The starting design was a 90-residue minibinder with three helices, directed against the chaperone modulatory protein CbpM from an unclassified Methylobacterium. All structures and binding effects described here were inferred by computation, not observed in experiments.

Target sequence: MASVPFTMKIDIPLRDTARAARLGEQWLSSLSNRGLDSEDRRFFLSPRELEILEFVLDDVAKRAEALVALLDAEADEVIEDLNRTMQEGRP

Starting design: MSLREAAKEILASLKKSPKFGPDLLEKIRKLFKAAVDMALDRYIRAIKKLIDKFFPNKKKKKDDDDDDDDRLRDLRRALRNFRDMIKRIL

The predicted pose of the binder on its target:
């Protein structure tokens, strides 16, 4: 029995995607203060910073694409349950 | 192009030249924004699809006489609350 509402299945993945993107932007902002005094406005990332950036980029992209697939699948499931209920709800 | 492909292109660029600058920063900010926008856009479309299925009689205008679907009412409330929550996150 799929009694879990559609929005409850989507709530956590959606929040996680938005939070991951916001944390990534915040972390990126901490880097943007560097290079402002340099002539070309560039700076090198440390190996640790590059590793963090690789993780954040991949994590945000994976979460967003997985969420889209989850939304499609779960919306279809709710529609199927509604169709089944309408077949059974005749007085 | 998928978001994962865009992320891989950014990472490939960094592997060739690990110099971080304003143009690469802007590309990454656009990717984060696109990820959030894609999720929100798909969620809104899913909600509209469900609302159309829950309100087939809205086009009939039965004078708001549908008083027997507690499940539909609860899901409607949950969708509304979820929309409000997304606005706080985004």
């Amino acid at each position: 029995m799929a009694s879990v509402p559609f929005t409850m299945k989507i709530d956590i993945p959606l929040r996680d995607t938005a939070r991951a993107a916001r944390l990534g932007e915040q972390w990126l902002s901490s880097l943007s203060n560097r290079g402002l005094d340099s002539e070309d406005r560039r700076f090198f990332l440390s190996p640790r910073e590059l590793e963090i950036l690789e993780f954040v980029l991949d994590d945000v992209a994976k979460r967003a694409e997985a969420l889209v697939a989850l939304l499609d699948a779960e919306a279809d499931e709710v529609i199927e349950d509604l169709n089944r209920t309408m077949q059974e709800g005749r007085p | 192009m998928s978001l994962r492909e865009a992320a891989k292109e950014i990472l490939a660029s960094l592997k060739k030249s690990p110099k971080f600058g304003p143009d690469l920063l802007e590309k990454i900010r656009k990717l984060f924004k696109a990820a959030v926008d894609m999720a929100l856009d798909r969620y809104i479309r899913a909600i509209k699809k469900l609302i159309d299925k829950f309100f087939p009689n809205k086009k009939k205008k039965k004078d708001d006489d549908d008083d027997d679907d507690d499940r539909l009412r609860d899901l409607r409330r949950a969708l509304r609350n979820f929309r409000d929550m997304i606005k706080r996150i985004l």

The binder's first helix rested Ala7, Ile10 and Leu11 against target Leu57. In the following loop, Pro18 and Phe20 formed backbone hydrogen bonds with Leu45 and Phe43 of a target loop. The long second helix placed Phe32 among target Leu28, Val56, Leu57 and Val60, then followed the target helix that carries Val68, Leu71 and Ile79. The third helix lay along the target from Phe6 to Arg22. Each variant was built on, and compared with, the best design so far, termed the baseline.

## Variant 1: K19D+K49R

With K19D+K49R, predicted binding stayed about the same. In the binder loop, Lys19 had formed a salt bridge with target Asp40, whereas Asp19 paired with target Arg42, suggesting that either charge could find a partner here. On the second helix, Arg49 kept the salt bridge to target Asp76 but lost contact with Ile79. Neither substitution was retained.

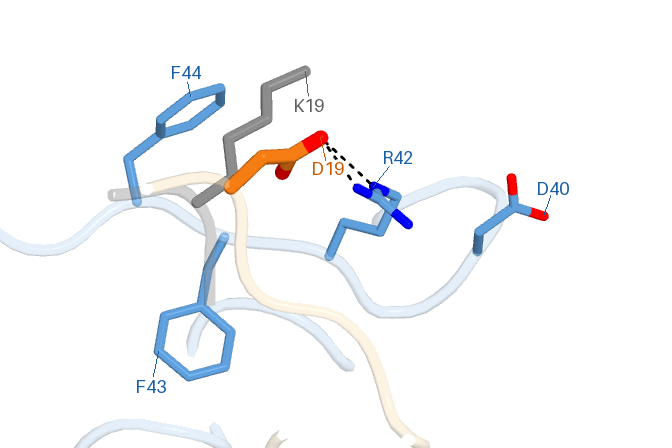
K19D near target Asp40, Arg42 and Phe44, with the old side chain gray, the new one orange and target residues blue. Each close-up shows one of several predicted models, with close polar atoms joined by dashes; the discussion ignores those that don't recur across predictions.

## Variant 2: Y43D

Modelled engagement of the target by the Y43D variant waned. Tyr43, on the second helix, had rested against target Leu71, and a short, charged aspartate probably suited that nonpolar surface poorly. The variant could not be placed reliably and was dropped.

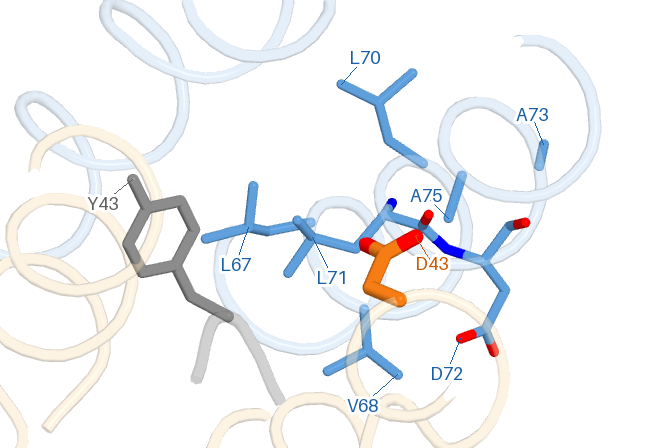
Y43D laid onto the earlier design's pose, near target Val68, Leu71 and Asp72.

## Variant 3: L3K+Y43H

Compared with the baseline, L3K+Y43H showed a loss of predicted affinity. Binder Leu3 had contacted target Ala61 and Glu65, and binder Tyr43 had met target Leu71. Both replacements were more polar, but their contacts were uncertain and their effects could not be separated. The baseline stood.

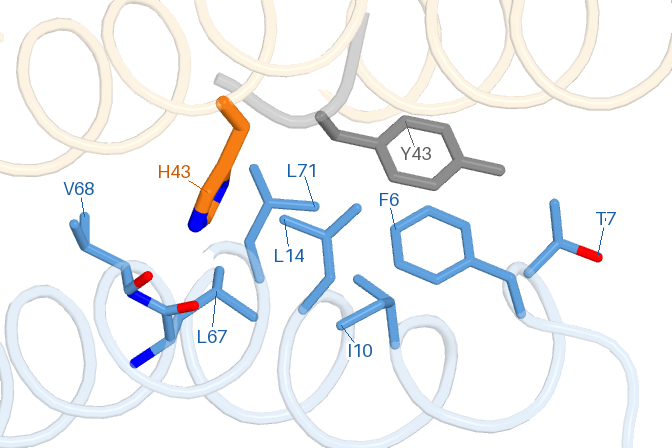
Y43H with target Ile10, Leu14 and Leu71.

## Variant 4: R4W+I10V

When R4W+I10V was introduced, computed binding went down. In the first helix, Arg4 had lain against target Lys62 and Glu65, and Ile10 against Leu57. Removing a positive charge near the glutamate may have mattered, although no dependable arrangement emerged to support this. The pair was discarded.

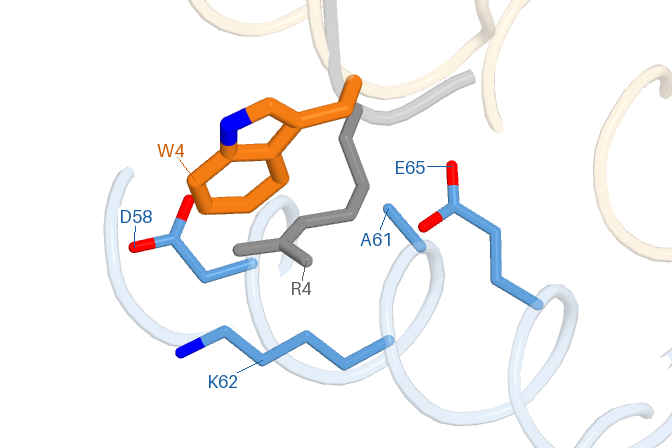
R4W with target Asp58, Lys62 and Glu65.

## Variant 5: A35V

Predicted engagement by the A35V variant weakened. Ala35, on the second helix, had only grazed target Val60 and Ala64. A branched valine may have crowded that gap or suited the helix less well, but its position was unresolved. Alanine was kept.

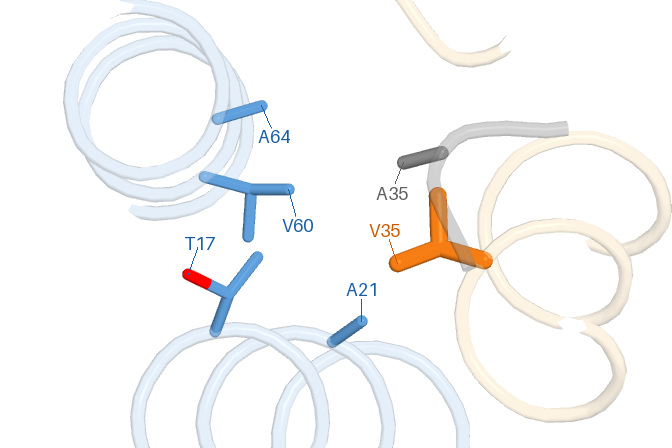
A35V with target Ala21, Val60 and Ala64.

## Variant 6: I10F

Relative to the baseline, the binder carrying I10F lost predicted affinity. Binder Ile10 had touched target Leu57, where a rigid ring was possibly too bulky. The modelled complex was too uncertain to confirm this, and the substitution was dropped.

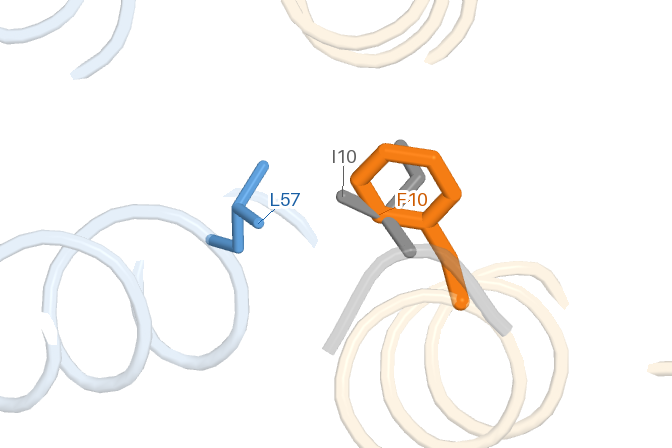
I10F beside target Leu57.

## Variant 7: K19N+F20V

With K19N+F20V, predicted binding went up. Binder Asn19 still touched target Arg42 but gave up the lysine's contacts with Asp40 and Phe44. Binder Val20 no longer reached target Leu28, yet preserved the backbone hydrogen bond to Phe43 and the packing against Phe43 and Leu45.

Elsewhere, binder Leu31 and Phe32 gained contacts with target Leu57 and Ala21, respectively, while binder Leu3 and Ile28 lost packing against Glu65 and Leu53. The smaller loop residues may have let the second helix settle differently, though neither could be credited alone. This variant became the baseline.

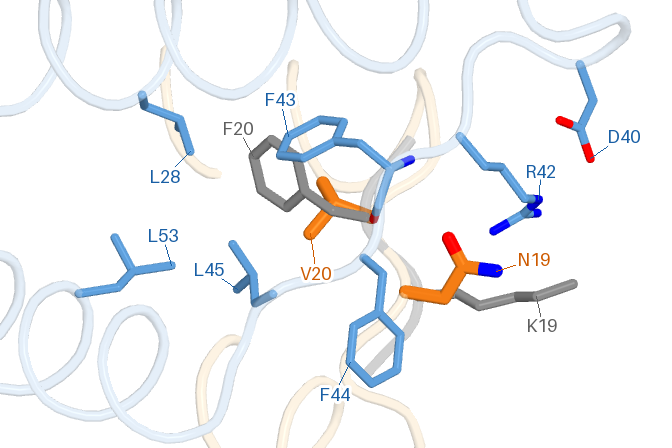
K19N+F20V with target Arg42, Phe43, Phe44 and Leu45.

## Variant 8: N19W

Modelled engagement by the N19W variant intensified. Whereas binder Asn19 had touched only target Arg42, Trp19 extended across Arg42, Phe43 and Phe44. Its broad indole ring plausibly suited the aromatic residues and the arginine of this target loop. Trp19 was carried forward.

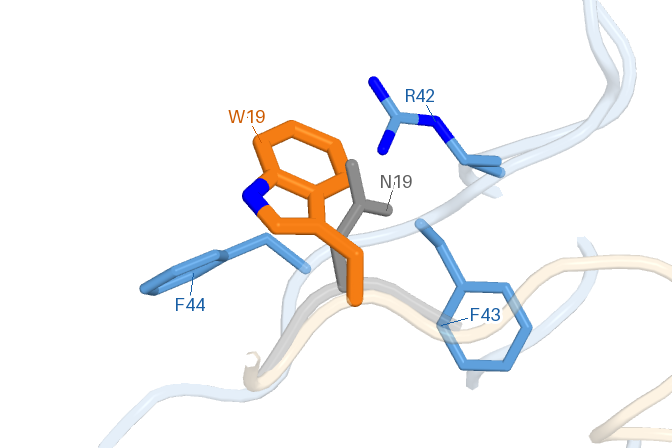
N19W with target Arg42, Phe43 and Phe44.

## Variant 9: L25Y

Against the baseline, L25Y showed essentially no change in predicted affinity. Tyr25, early in the second helix, touched target Leu28 and Phe43 just as leucine had, while binder Arg29 lost its hydrogen bond to target Ser29. The larger ring found no new partner and was not adopted.

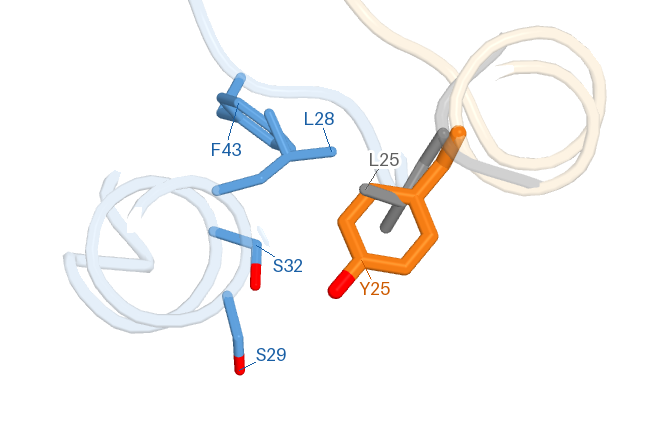
L25Y with target Leu28, Ser29 and Phe43.

## Variant 10: I10V+L25M

When I10V+L25M was made, computed binding stayed roughly level. The shorter binder Val10 lost steady contact with target Leu57, while Met25 added target Ser29 to the existing contacts with Leu28 and Phe43. These effects may have been small or may have cancelled. The baseline was unchanged.

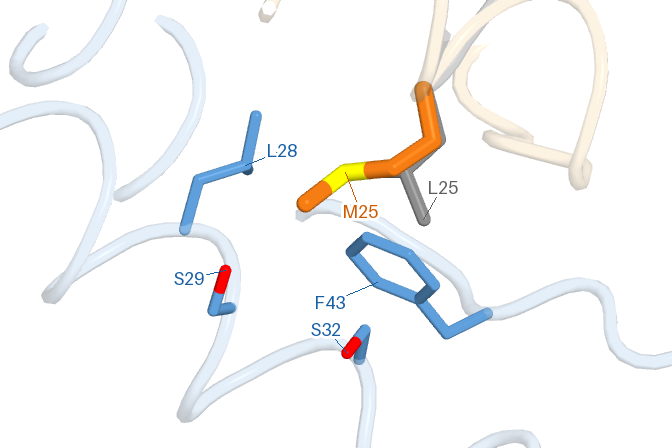
L25M with target Leu28, Ser29 and Phe43.

## Variant 11: V20W

Predicted engagement by the V20W variant waned sharply. Binder Val20 had sat against target Phe43 and Leu45, its backbone bonded to Phe43. No reliable complex was obtained with tryptophan, which was probably too large for a site that had accommodated phenylalanine and valine. Val20 remained.

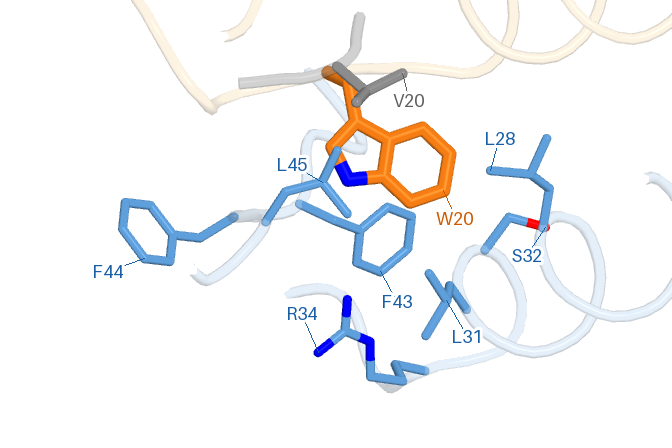
V20W with target Leu28, Phe43 and Leu45.

## Variant 12: F32K

Compared with the baseline, F32K showed a large loss of predicted affinity. Binder Phe32 had occupied a mostly nonpolar site formed by target Ala21, Gly24, Glu25, Val56, Leu57 and Val60. Lysine could not be positioned with confidence; exchanging the ring for a charge was presumably costly despite the nearby glutamate. Phe32 was kept.

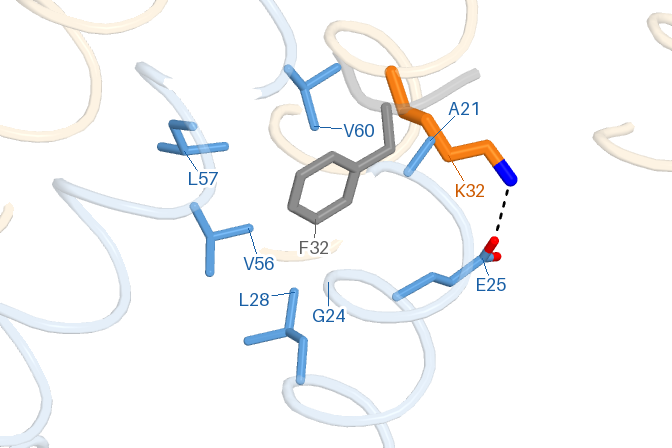
F32K with target Ala21, Glu25, Val56, Leu57 and Val60.

## Variant 13: R42H

With R42H, modelled binding rose. On the second helix, Arg42 had touched target Val68 and Leu71 and formed a salt bridge with Asp72. His42 kept the nonpolar contacts and both packed against and hydrogen-bonded to the aspartate, perhaps making a closer fit. Binder Phe54 also reached target Val78, and binder Arg88 no longer lay near the like-charged target Arg15. His42 entered the baseline.

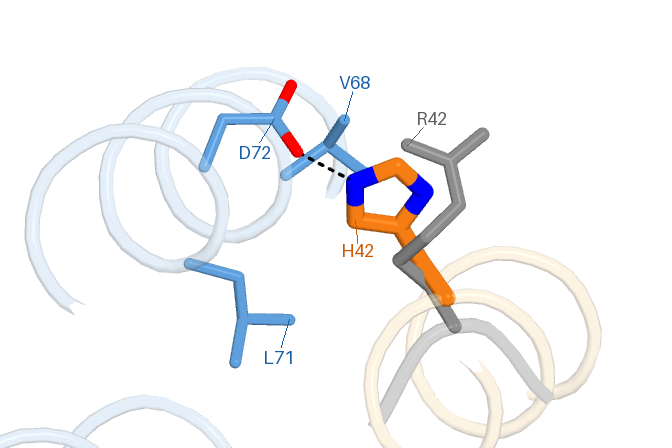
R42H with target Val68, Leu71 and Asp72.

## Variant 14: H42E+F54T

Computed engagement by the H42E+F54T variant declined. Binder Glu42 still touched target Val68 and Leu71, but put a negative charge beside Asp72 in place of the hydrogen bond. Binder Phe54 had covered target Val78 and Leu82, whereas threonine only brushed Leu82. Repulsion, lost packing or both could have been responsible, and neither substitution was kept.

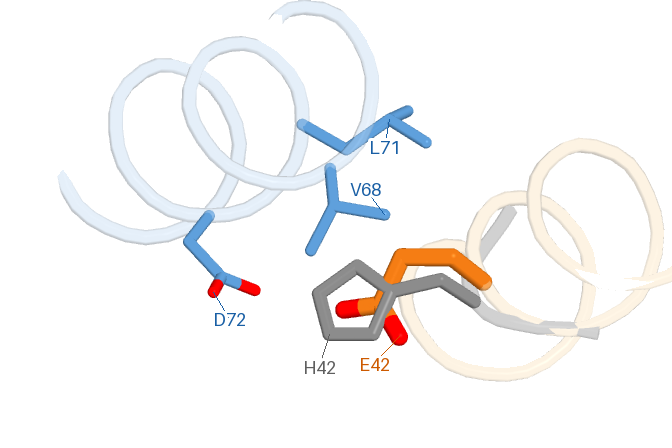
H42E with target Val68, Leu71 and Asp72.

## Variant 15: Y43W

Relative to the baseline, the binder carrying Y43W showed a large drop in predicted affinity. Binder Tyr43 by then contacted target Ile10 and Leu71; tryptophan kept Leu71 but exchanged Ile10 for Phe6. Binder Leu50 lost target Phe6, and binder Lys49 lost its Asp76 salt bridge and Ile79 contact, although binder Phe54 gained target Ile79 and Met86. The larger ring apparently displaced this end of the helix. Tyr43 was retained.

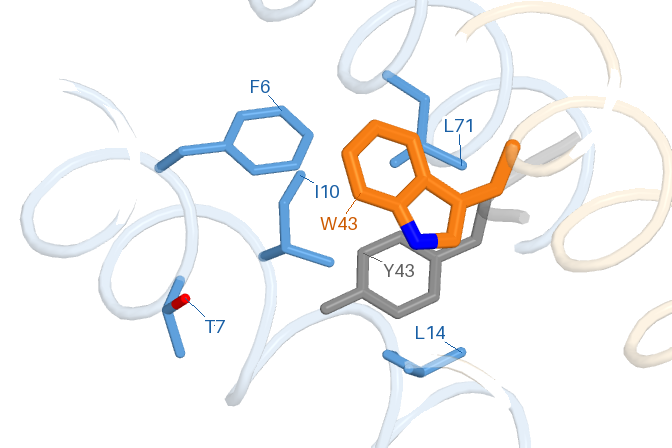
Y43W with target Phe6, Ile10 and Leu71.

## Variant 16: L31F+F55A

When L31F+F55A was introduced into the second helix, predicted binding went up. Leu31 had made only marginal contact with target Leu57, whereas Phe31 lay against both Leu57 and Val60. Binder Ile10 also regained contact with target Leu57. Position 55 had no persistent target contact before or after, so the new ring was the likelier cause, though it was not tested alone. Both substitutions were carried forward.

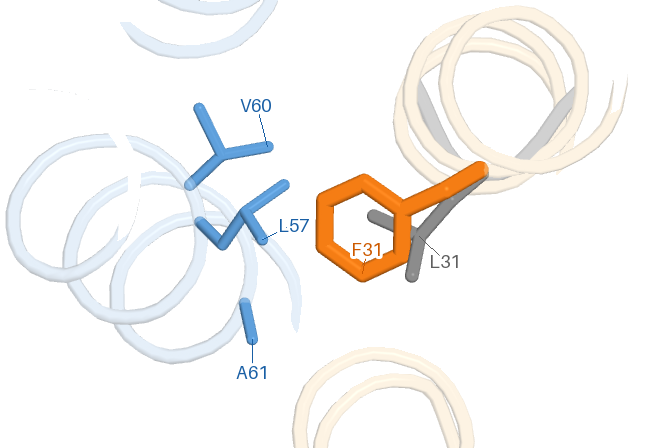
L31F with target Leu57, Val60 and Ala61.

## Variant 17: K87A

Modelled engagement by the K87A variant persisted essentially unchanged. Neither lysine nor alanine at this third-helix position touched the target consistently. A backbone hydrogen bond from binder Leu90 to target Arg22 appeared without evident benefit, and the substitution was not adopted.

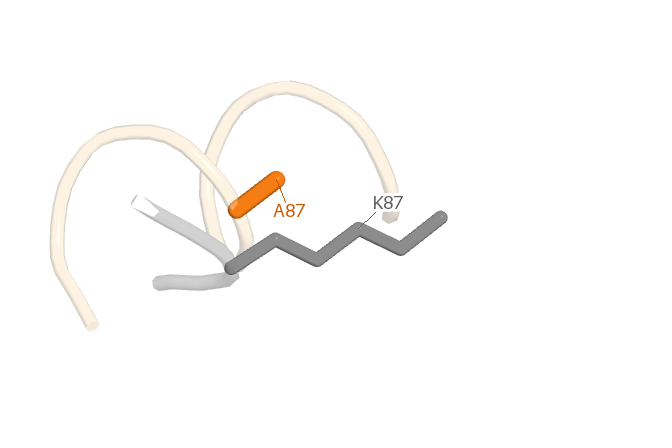
K87A, with no target residue near enough to be drawn.

## The final design and the target's preferences

The best design overall was variant 16, which differed from the start by K19W+F20V+L31F+R42H+F55A. It was predicted to bind far better than the starting design, and its interface was modelled with confidence.

Final design: MSLREAAKEILASLKKSPWVGPDLLEKIRKFFKAAVDMALDHYIRAIKKLIDKFAPNKKKKKDDDDDDDDRLRDLRRALRNFRDMIKRIL

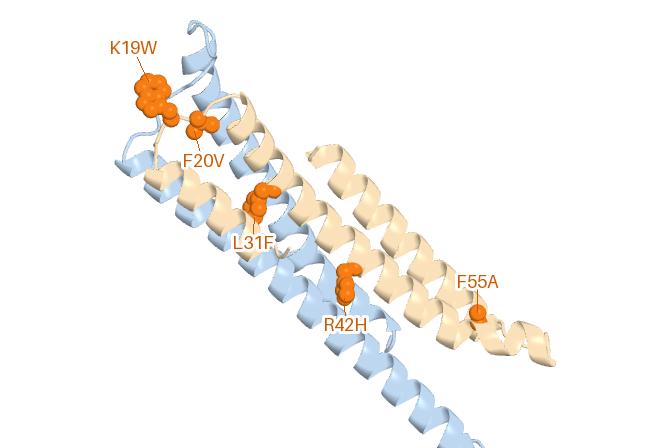
The final complex, with the target pale blue, the binder pale orange and the side chains that differ from the start as orange spheres.

In the binder loop, the predictions favored a broad aromatic residue at position 19, against target Arg42, Phe43 and Phe44, and a compact nonpolar residue at 20 that preserved the backbone pairing. On the second helix, they favored phenylalanine at 32, and probably at 31, over the hydrophobic patch around target Leu57 and Val60. Further along, they preferred alanine at 35, histidine at 42 bonded to target Asp72, and tyrosine at 43 against target Leu71. Binder positions 25, 49 and 87 tolerated the replacements tried.

The predictions argued most strongly against tryptophan at binder position 20 or 43 and lysine at 32. They also disfavored added bulk at 10 or 35, aspartate at 43 and, less certainly, an acidic residue at 42 facing target Asp72.